The binder covered a largely hydrophobic surface on a putative transcriptional regulator from bacteria, where helices presented phenylalanines and leucines, with an arginine at the edge.

Target sequence: MLMNNHIFTAFSDPNRRRMLDILKHGKRTAGDLSSSFDISGSAVSQHLKVLLQARLVGVEKRKNSRIYYLRKEGFEDLQQYLGQFWDDHLTVLKQLAEAEEREKEQ

Starting design, a 93-residue minibinder: DEEEERLEKMAKKIAKFLKKLEKHYKDKGHKEKAKQIKAAAKAVKSGNPRDVLQAGLLFILAFFFGEDDDDDFFDFFSDELDSLLKDLAEFFR

A model of the two together, with the target as the first chain:
């Protein structure tokens, strides 16, 4: 399943996980992201390509810059995919979904 | 067969990591999260591909929807998490 491969790859690097965490708090340019890491600008760009391929991140072109943001749809797809596998265990699925939403409110 | 052995080895690694994550949530007072992680750890021991896949996705959900004070756990176990996610990516390719 193509999405599963890309999603696991996207989360398999600590720099990429940190990039996703930063983007949870707002949109960023590649320059903004580069300033938060000890790696080269080209390495940041390569990580962003991986996140784009996984459809977890989107990019919006502005006049002089690219602005990266979290794709809400990528995480909705993940939640739907998980639900497909746990339909037979409605109680567990319900508890997982409730825990996720409660953690966002707290 | 080789695929079954890979899955069994991966399932054992995942179960060990899930036990660490369960303890983390228990120590922080997150009883419902700990309960769900415990259930996933028990389920993945079966070696069923569906349970292994779901456990892998649970890692992603736990990380992404986790609070800022969960960062120390995921940073401390970063190498183990990386290894598990690479194994999952390759197996479910």

The binder's third helix lay across target residues F8, F11, L78 and L82, while its fourth ran past the target's F8, S12 and R17. All structures were computed, and changes in binding reflect how each variant's interface was rated in a prediction, not a measurement. Each round mutated the best design so far, called the parent.

## Round 1: D82S

Binder residue D82, on helix 4, rested against the target's S12 and formed a salt bridge with its R17. Serine came out ahead in the prediction and was kept. It hydrogen-bonded to both R17 and the backbone of S12, and the pose shifted. A short hydroxyl side chain probably fitted this polar spot better than a carboxylate, which cannot donate a hydrogen bond.

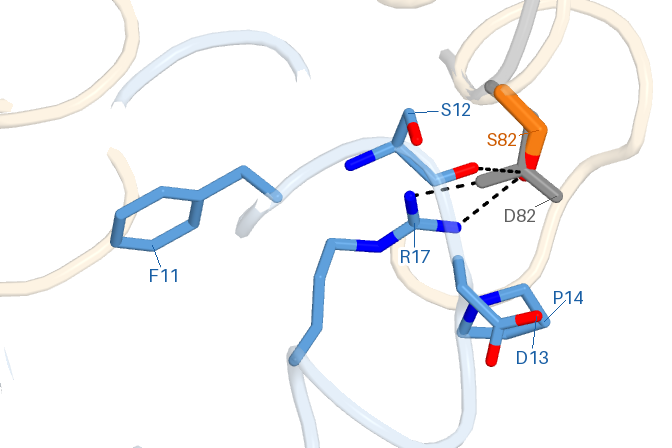
D82S, with the old side chain in gray, the new one in orange, and target residues including S12 and R17 in blue. Here and below, any dashes link polar atoms that lie close in one sampled model; a bond that most other predictions lack is treated as absent in the text.

## Round 2: L53Y+I60V

On binder helix 3, L53 touched the target's N4 and F8, and I60 its F8 and F11. The prediction put the pair ahead, making this the new parent. In a shifted pose, the tyrosine lay against target L2, M3 and F8 and hydrogen-bonded to the backbone of L2 and N4, while the valine met target I7 and F11. Tyrosine's reach toward the target's N-terminus may have helped, but neither mutation was tested alone.

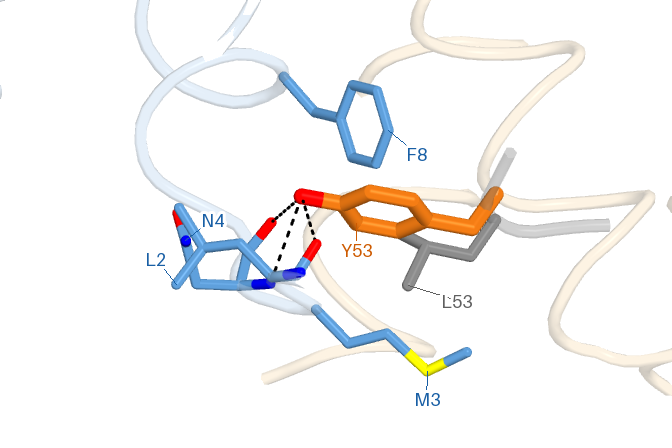
L53Y beside target L2, M3, N4 and F8, with the old binder laid onto the new pose.

## Round 3: L58Q

The binder's L58, on helix 3, leaned on target F85. With glutamine there, the design came out far behind in the prediction and was dropped. It could not be placed reliably on the target. A polar amide was probably a poor substitute for leucine beside an aromatic ring.

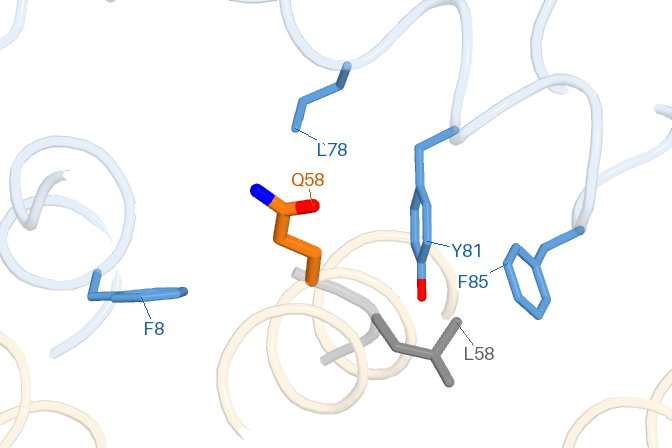
L58Q overlaid on the parent's pose, near target L78, Y81 and F85.

## Round 4: Y53E+F65H

Both positions sat on binder helix 3, where Y53 held the target's N-terminal loop and F8, and F65 contacted its L82, H89 and V92. This variant fell behind in the prediction, so the parent stayed. Glutamate hydrogen-bonded to target N4 and still touched F8 but lost L2 and M3, and histidine hydrogen-bonded to target Q79. The new polar contacts apparently did not repay the lost packing, though the blame could not be divided.

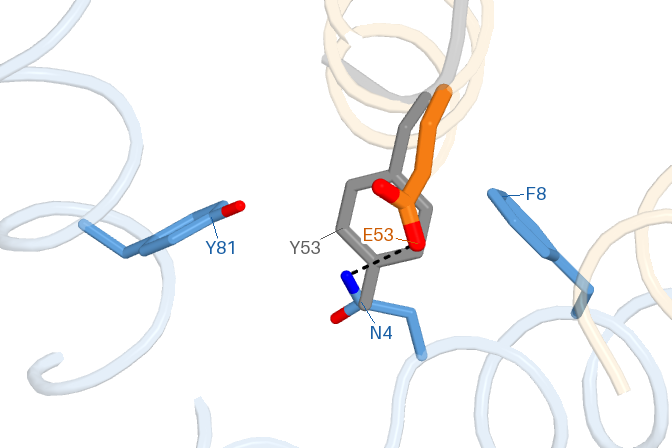
Y53E with target N4, F8 and Y81, the old binder superimposed on the new pose.

## Round 5: Y53I+E67R+A89N+R93K

Besides Y53 at the target's N-terminus, this round changed the binder's E67, a loop residue near the like-charged target D88; A89, on helix 4 against target F8 and T9; and R93, which grazed target N5. Together they landed far behind in the prediction and were discarded. No dependable complex emerged. Losing the tyrosine's hydrogen bonds or crowding the alanine's site may have outweighed any relief from charge repulsion.

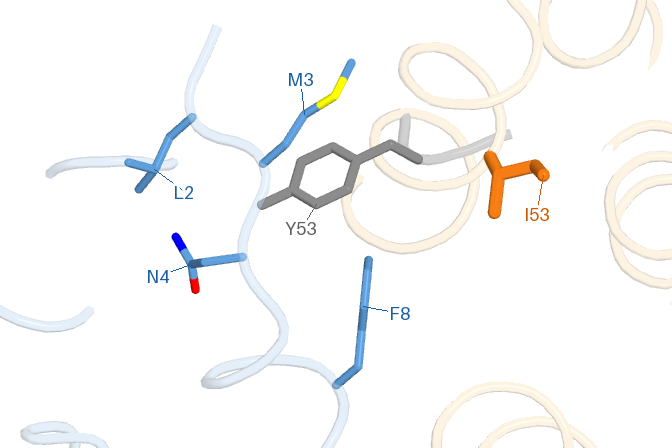
Y53I placed on the parent's pose, beside target L2, M3, N4 and F8.

## Round 6: L81W

L81, on binder helix 4, lay along the target's R17. Tryptophan came out behind in the prediction and was not kept. It still touched R17, but the backbone hydrogen bond between binder S78 and that arginine vanished, as did the bond from binder S82 to the target's S12 backbone. The bulky ring likely disturbed its polar neighbors.

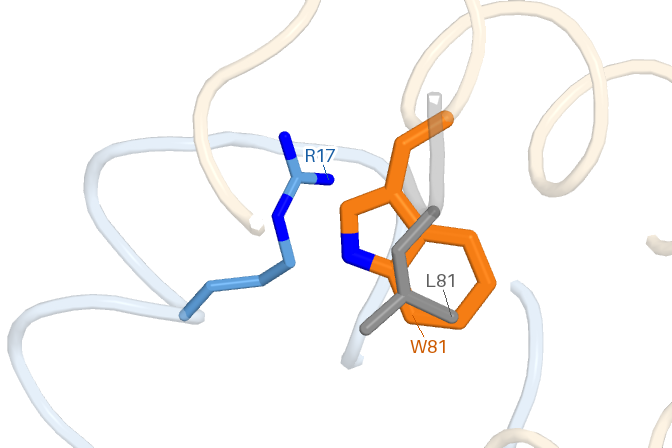
L81W against target R17, with the old binder laid onto the new pose.

## Round 7: Y53F+A62S+L88K+F92Y

On binder helix 3, Y53 hydrogen-bonded to the target's N-terminal backbone and A62 brushed its W86. On helix 4, L88 pressed against target F8, and F92 skimmed target M3, N4, N5 and F8. The prediction left this combination far behind, and the parent stood. With no trustworthy pose, the cause remained open, although a charged lysine beside F8 was one plausible cost among several.

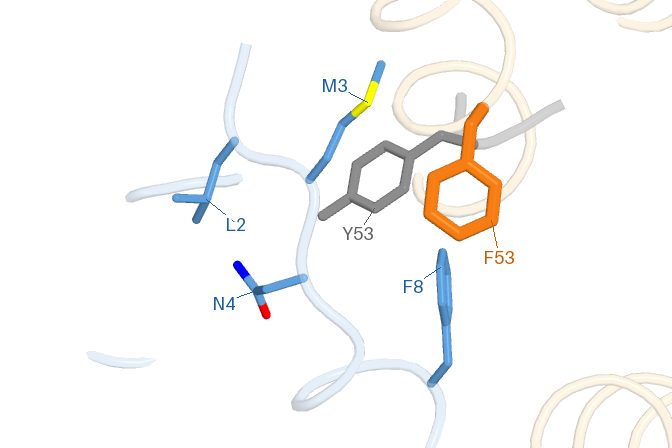
Y53F overlaid on the parent's pose, with target L2, M3, N4 and F8.

## Round 8: Q54A

The binder's Q54, on helix 3, contacted target M1 and Y81. Trimming it to alanine put the design far behind in the prediction, so glutamine stayed. Alanine only grazed target L82, and the pose moved. Binder Y53 and A89 lost hydrogen bonds to target N4 and N5 respectively, and binder L57 left target L78. Despite some new packing elsewhere, the longer side chain seemed to matter for seating the helix.

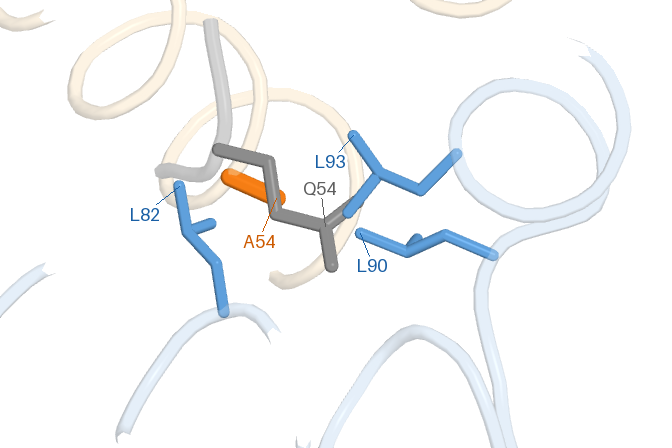
Q54A with target L82, L90 and L93, the old binder superimposed on the new pose.

## Round 9: S78V+L85V

Along binder helix 4, S78 hydrogen-bonded to target R17, and L85 nestled against target F11 and S12. The two valines came out far behind in the prediction and were set aside. The variant had no reliable placement. Valine lacks both serine's hydroxyl and leucine's reach, and its branching suits helices poorly, so either mutation could have been responsible.

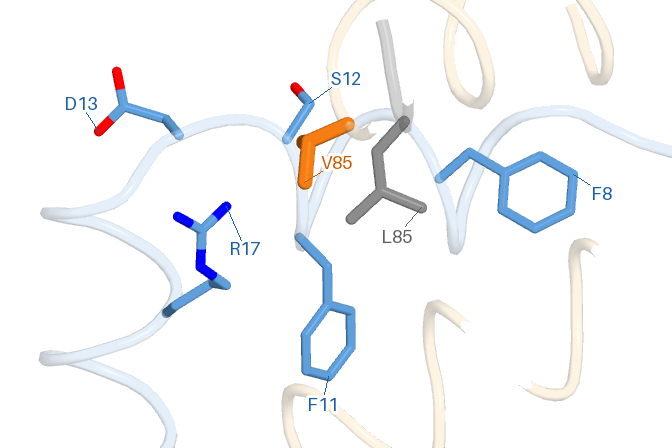
L85V placed on the parent's pose, near target F8, F11, S12 and R17.

## Round 10: K33A+Q36Y

On binder helix 2, K33 touched target W86, while Q36 met target F85 and hydrogen-bonded to the backbone of target Q84. The pair trailed the parent in the prediction and was dropped. In a shifted pose, alanine made no lasting contact and tyrosine lay against target H89. That contact probably failed to replace the ones helix 2 had given up.

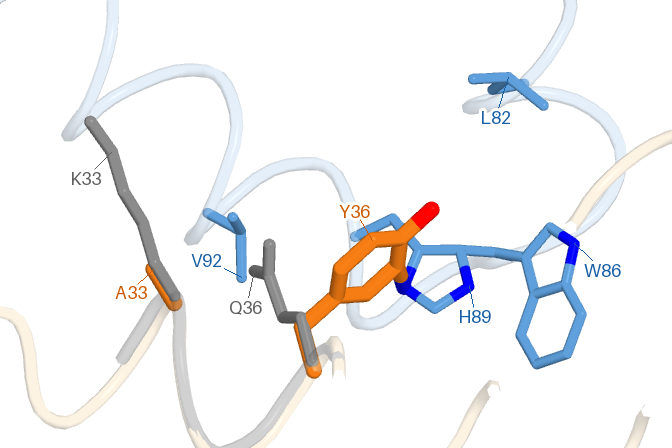
K33A+Q36Y with target L82, W86, H89 and V92, the old binder laid onto the new pose.

## Round 11: A62S

A62, on binder helix 3, made only glancing contact with target W86. Serine alone came out far behind in the prediction and was rejected. No convincing pose remained, and so light a contact did not explain the loss. Perhaps the hydroxyl was unwelcome in a tight, nonpolar space. This mutation could have been enough to account for round 7.

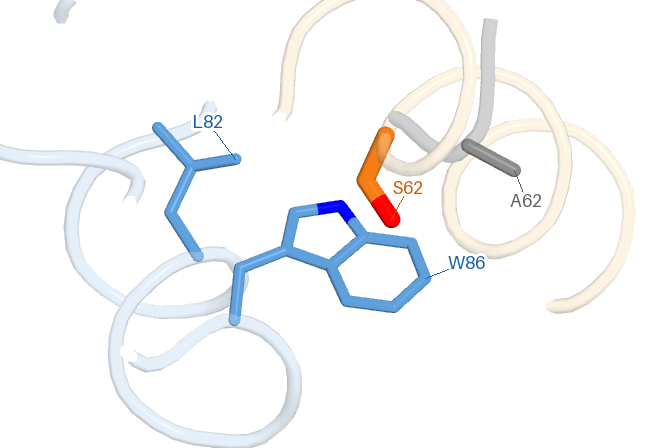
A62S overlaid on the parent's pose, beside target L82 and W86.

## Round 12: L61E+S82P

The binder's L61, on helix 3, sat against target L82 and W86, and its S82, on helix 4, hydrogen-bonded to target S12 and R17. In the prediction the variant fell far behind, leaving the parent in place. Its position on the target was uncertain. Both mutations were suspects: glutamate brought charge to a greasy patch, and proline removed a hydroxyl and could have kinked the helix.

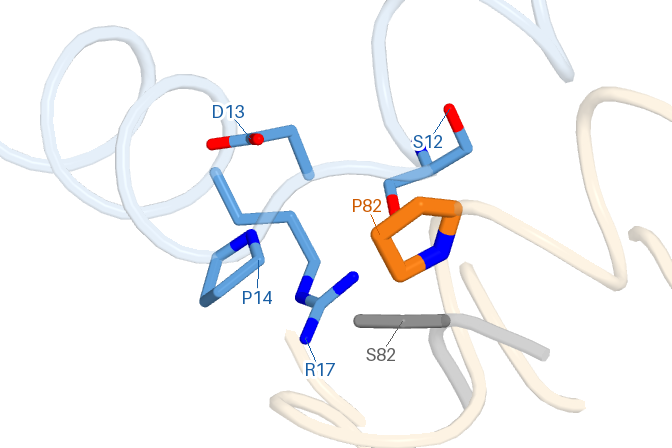
S82P placed on the parent's pose, with target S12, D13, P14 and R17.

## Round 13: Q36L

This time the binder's Q36, which touched target F85 and bonded to the target's Q84 backbone, changed alone. Leucine came out behind in the prediction and was not carried forward. It merely brushed target L90. Neither leucine nor the earlier tyrosine retained the hydrogen bond, suggesting that the amide was useful in this parent's pose.

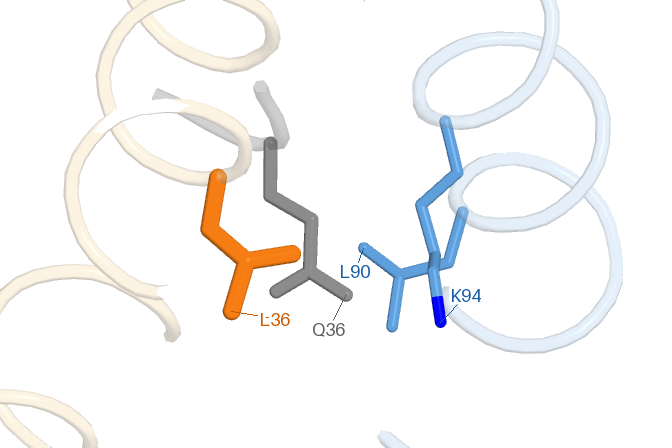
Q36L near target L90 and K94, with the old binder superimposed on the new pose.

## Round 14: F64Y

F64, on binder helix 3, occupied a pocket formed by target F11, L20, K24, L70 and F75, with a backbone hydrogen bond to K24. Adding a hydroxyl sent the design far behind in the prediction, and the parent was retained. The pose shifted, yet tyrosine kept the same partners, so the contacts did not explain the result. The mostly nonpolar pocket may have resisted the extra length or polarity.

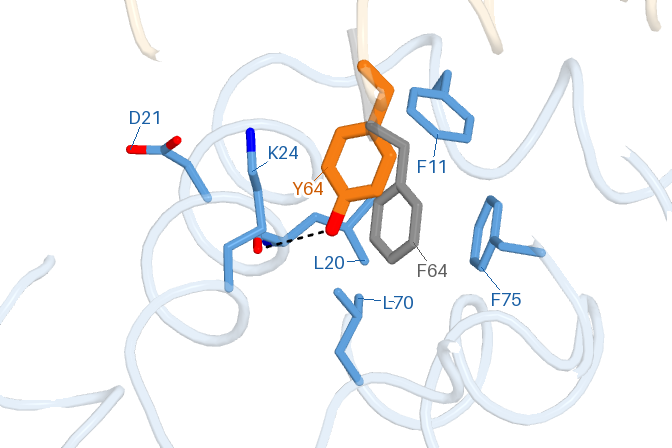
F64Y among target F11, L20, K24, L70 and F75, with the old binder laid onto the new pose.

## Round 15: E67R+A89M

The binder's loop residue E67 lay near target D88. Its A89, on helix 4, touched target F8 and T9 and made a backbone hydrogen bond to target N5. The variant came out far behind in the prediction and was discarded. As in round 5, no reliable complex was found. Both rounds combined E67R with a larger residue at binder position 89, so crowding was plausible but could not be separated from the charge reversal.

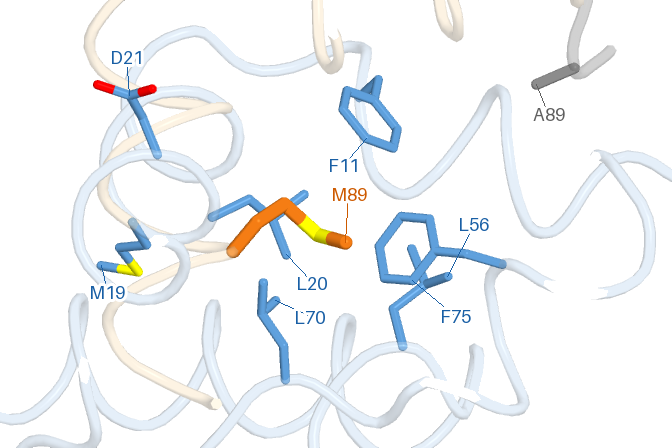
A89M overlaid on the parent's pose, with target residues including F11, L20, L70 and F75.

## Round 16: L57I+F64M+D69P+L85F

On binder helix 3, L57 touched target F8, L78 and Y81, and F64 filled the pocket around target L20. The binder's loop residue D69 had no consistent target partner, and its L85, on helix 4, met target F11 and S12. This set came out ahead in the prediction and was kept.

The pose shifted, and isoleucine exchanged target Y81 for L82. Methionine preserved the pocket contacts, proline stayed clear of the target, and the new phenylalanine added target F8. Binder Y53 lost its hydrogen bond to the target's N4 backbone. Closer hydrophobic fit or a stiffer loop may have helped, but no single mutation could be credited.

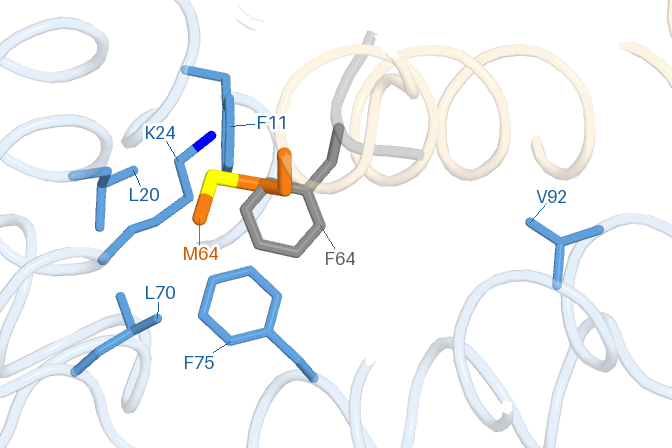
F64M among target F11, L20, K24, L70, F75 and V92.

## The resulting design

The best design came from round 16 and carried L53Y+L57I+I60V+F64M+D69P+D82S+L85F. It finished far ahead of the start in the prediction, with a confidently modelled interface.

Final sequence: DEEEERLEKMAKKIAKFLKKLEKHYKDKGHKEKAKQIKAAAKAVKSGNPRDVYQAGILFVLAFMFGEDPDDDFFDFFSDELSSLFKDLAEFFR

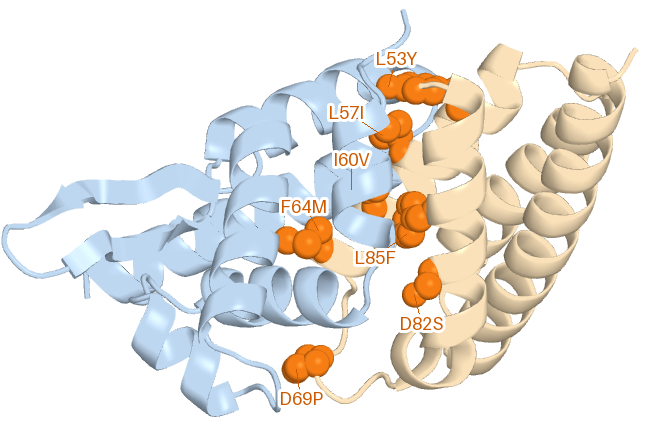
The whole final complex, with the target in pale blue, the binder in pale orange and side chains that differ from the start as orange spheres.

## What this target wants from a binder

The predictions favored a hydrophobic center, with binder I57, V60, L61, F85 and L88 covering the target's F8, F11, L78 and L82. Binder position 64 filled the neighboring pocket, where phenylalanine and methionine both appeared in leading designs and tyrosine fared badly.

At the edges, they favored side chains matched to local detail: small hydroxyls at binder positions 78 and 82 for target R17, tyrosine at 53 for the target's N-terminus, and glutamine at 54 against target Y81 and L82. Leucine at binder position 58, alanine at 62 and glutamine at 36 each outperformed a lone replacement, although none was among the final design's main contacts.

The clearest things to avoid were added polarity at binder positions 58, 62 and 64, a shortened side chain at 54, and tryptophan's bulk at 81. Charges at 53, 61 or 88, proline at 82, valines at 78 and 85, and larger residues at 89 also looked unfavorable in the predictions, but were tested only alongside other mutations.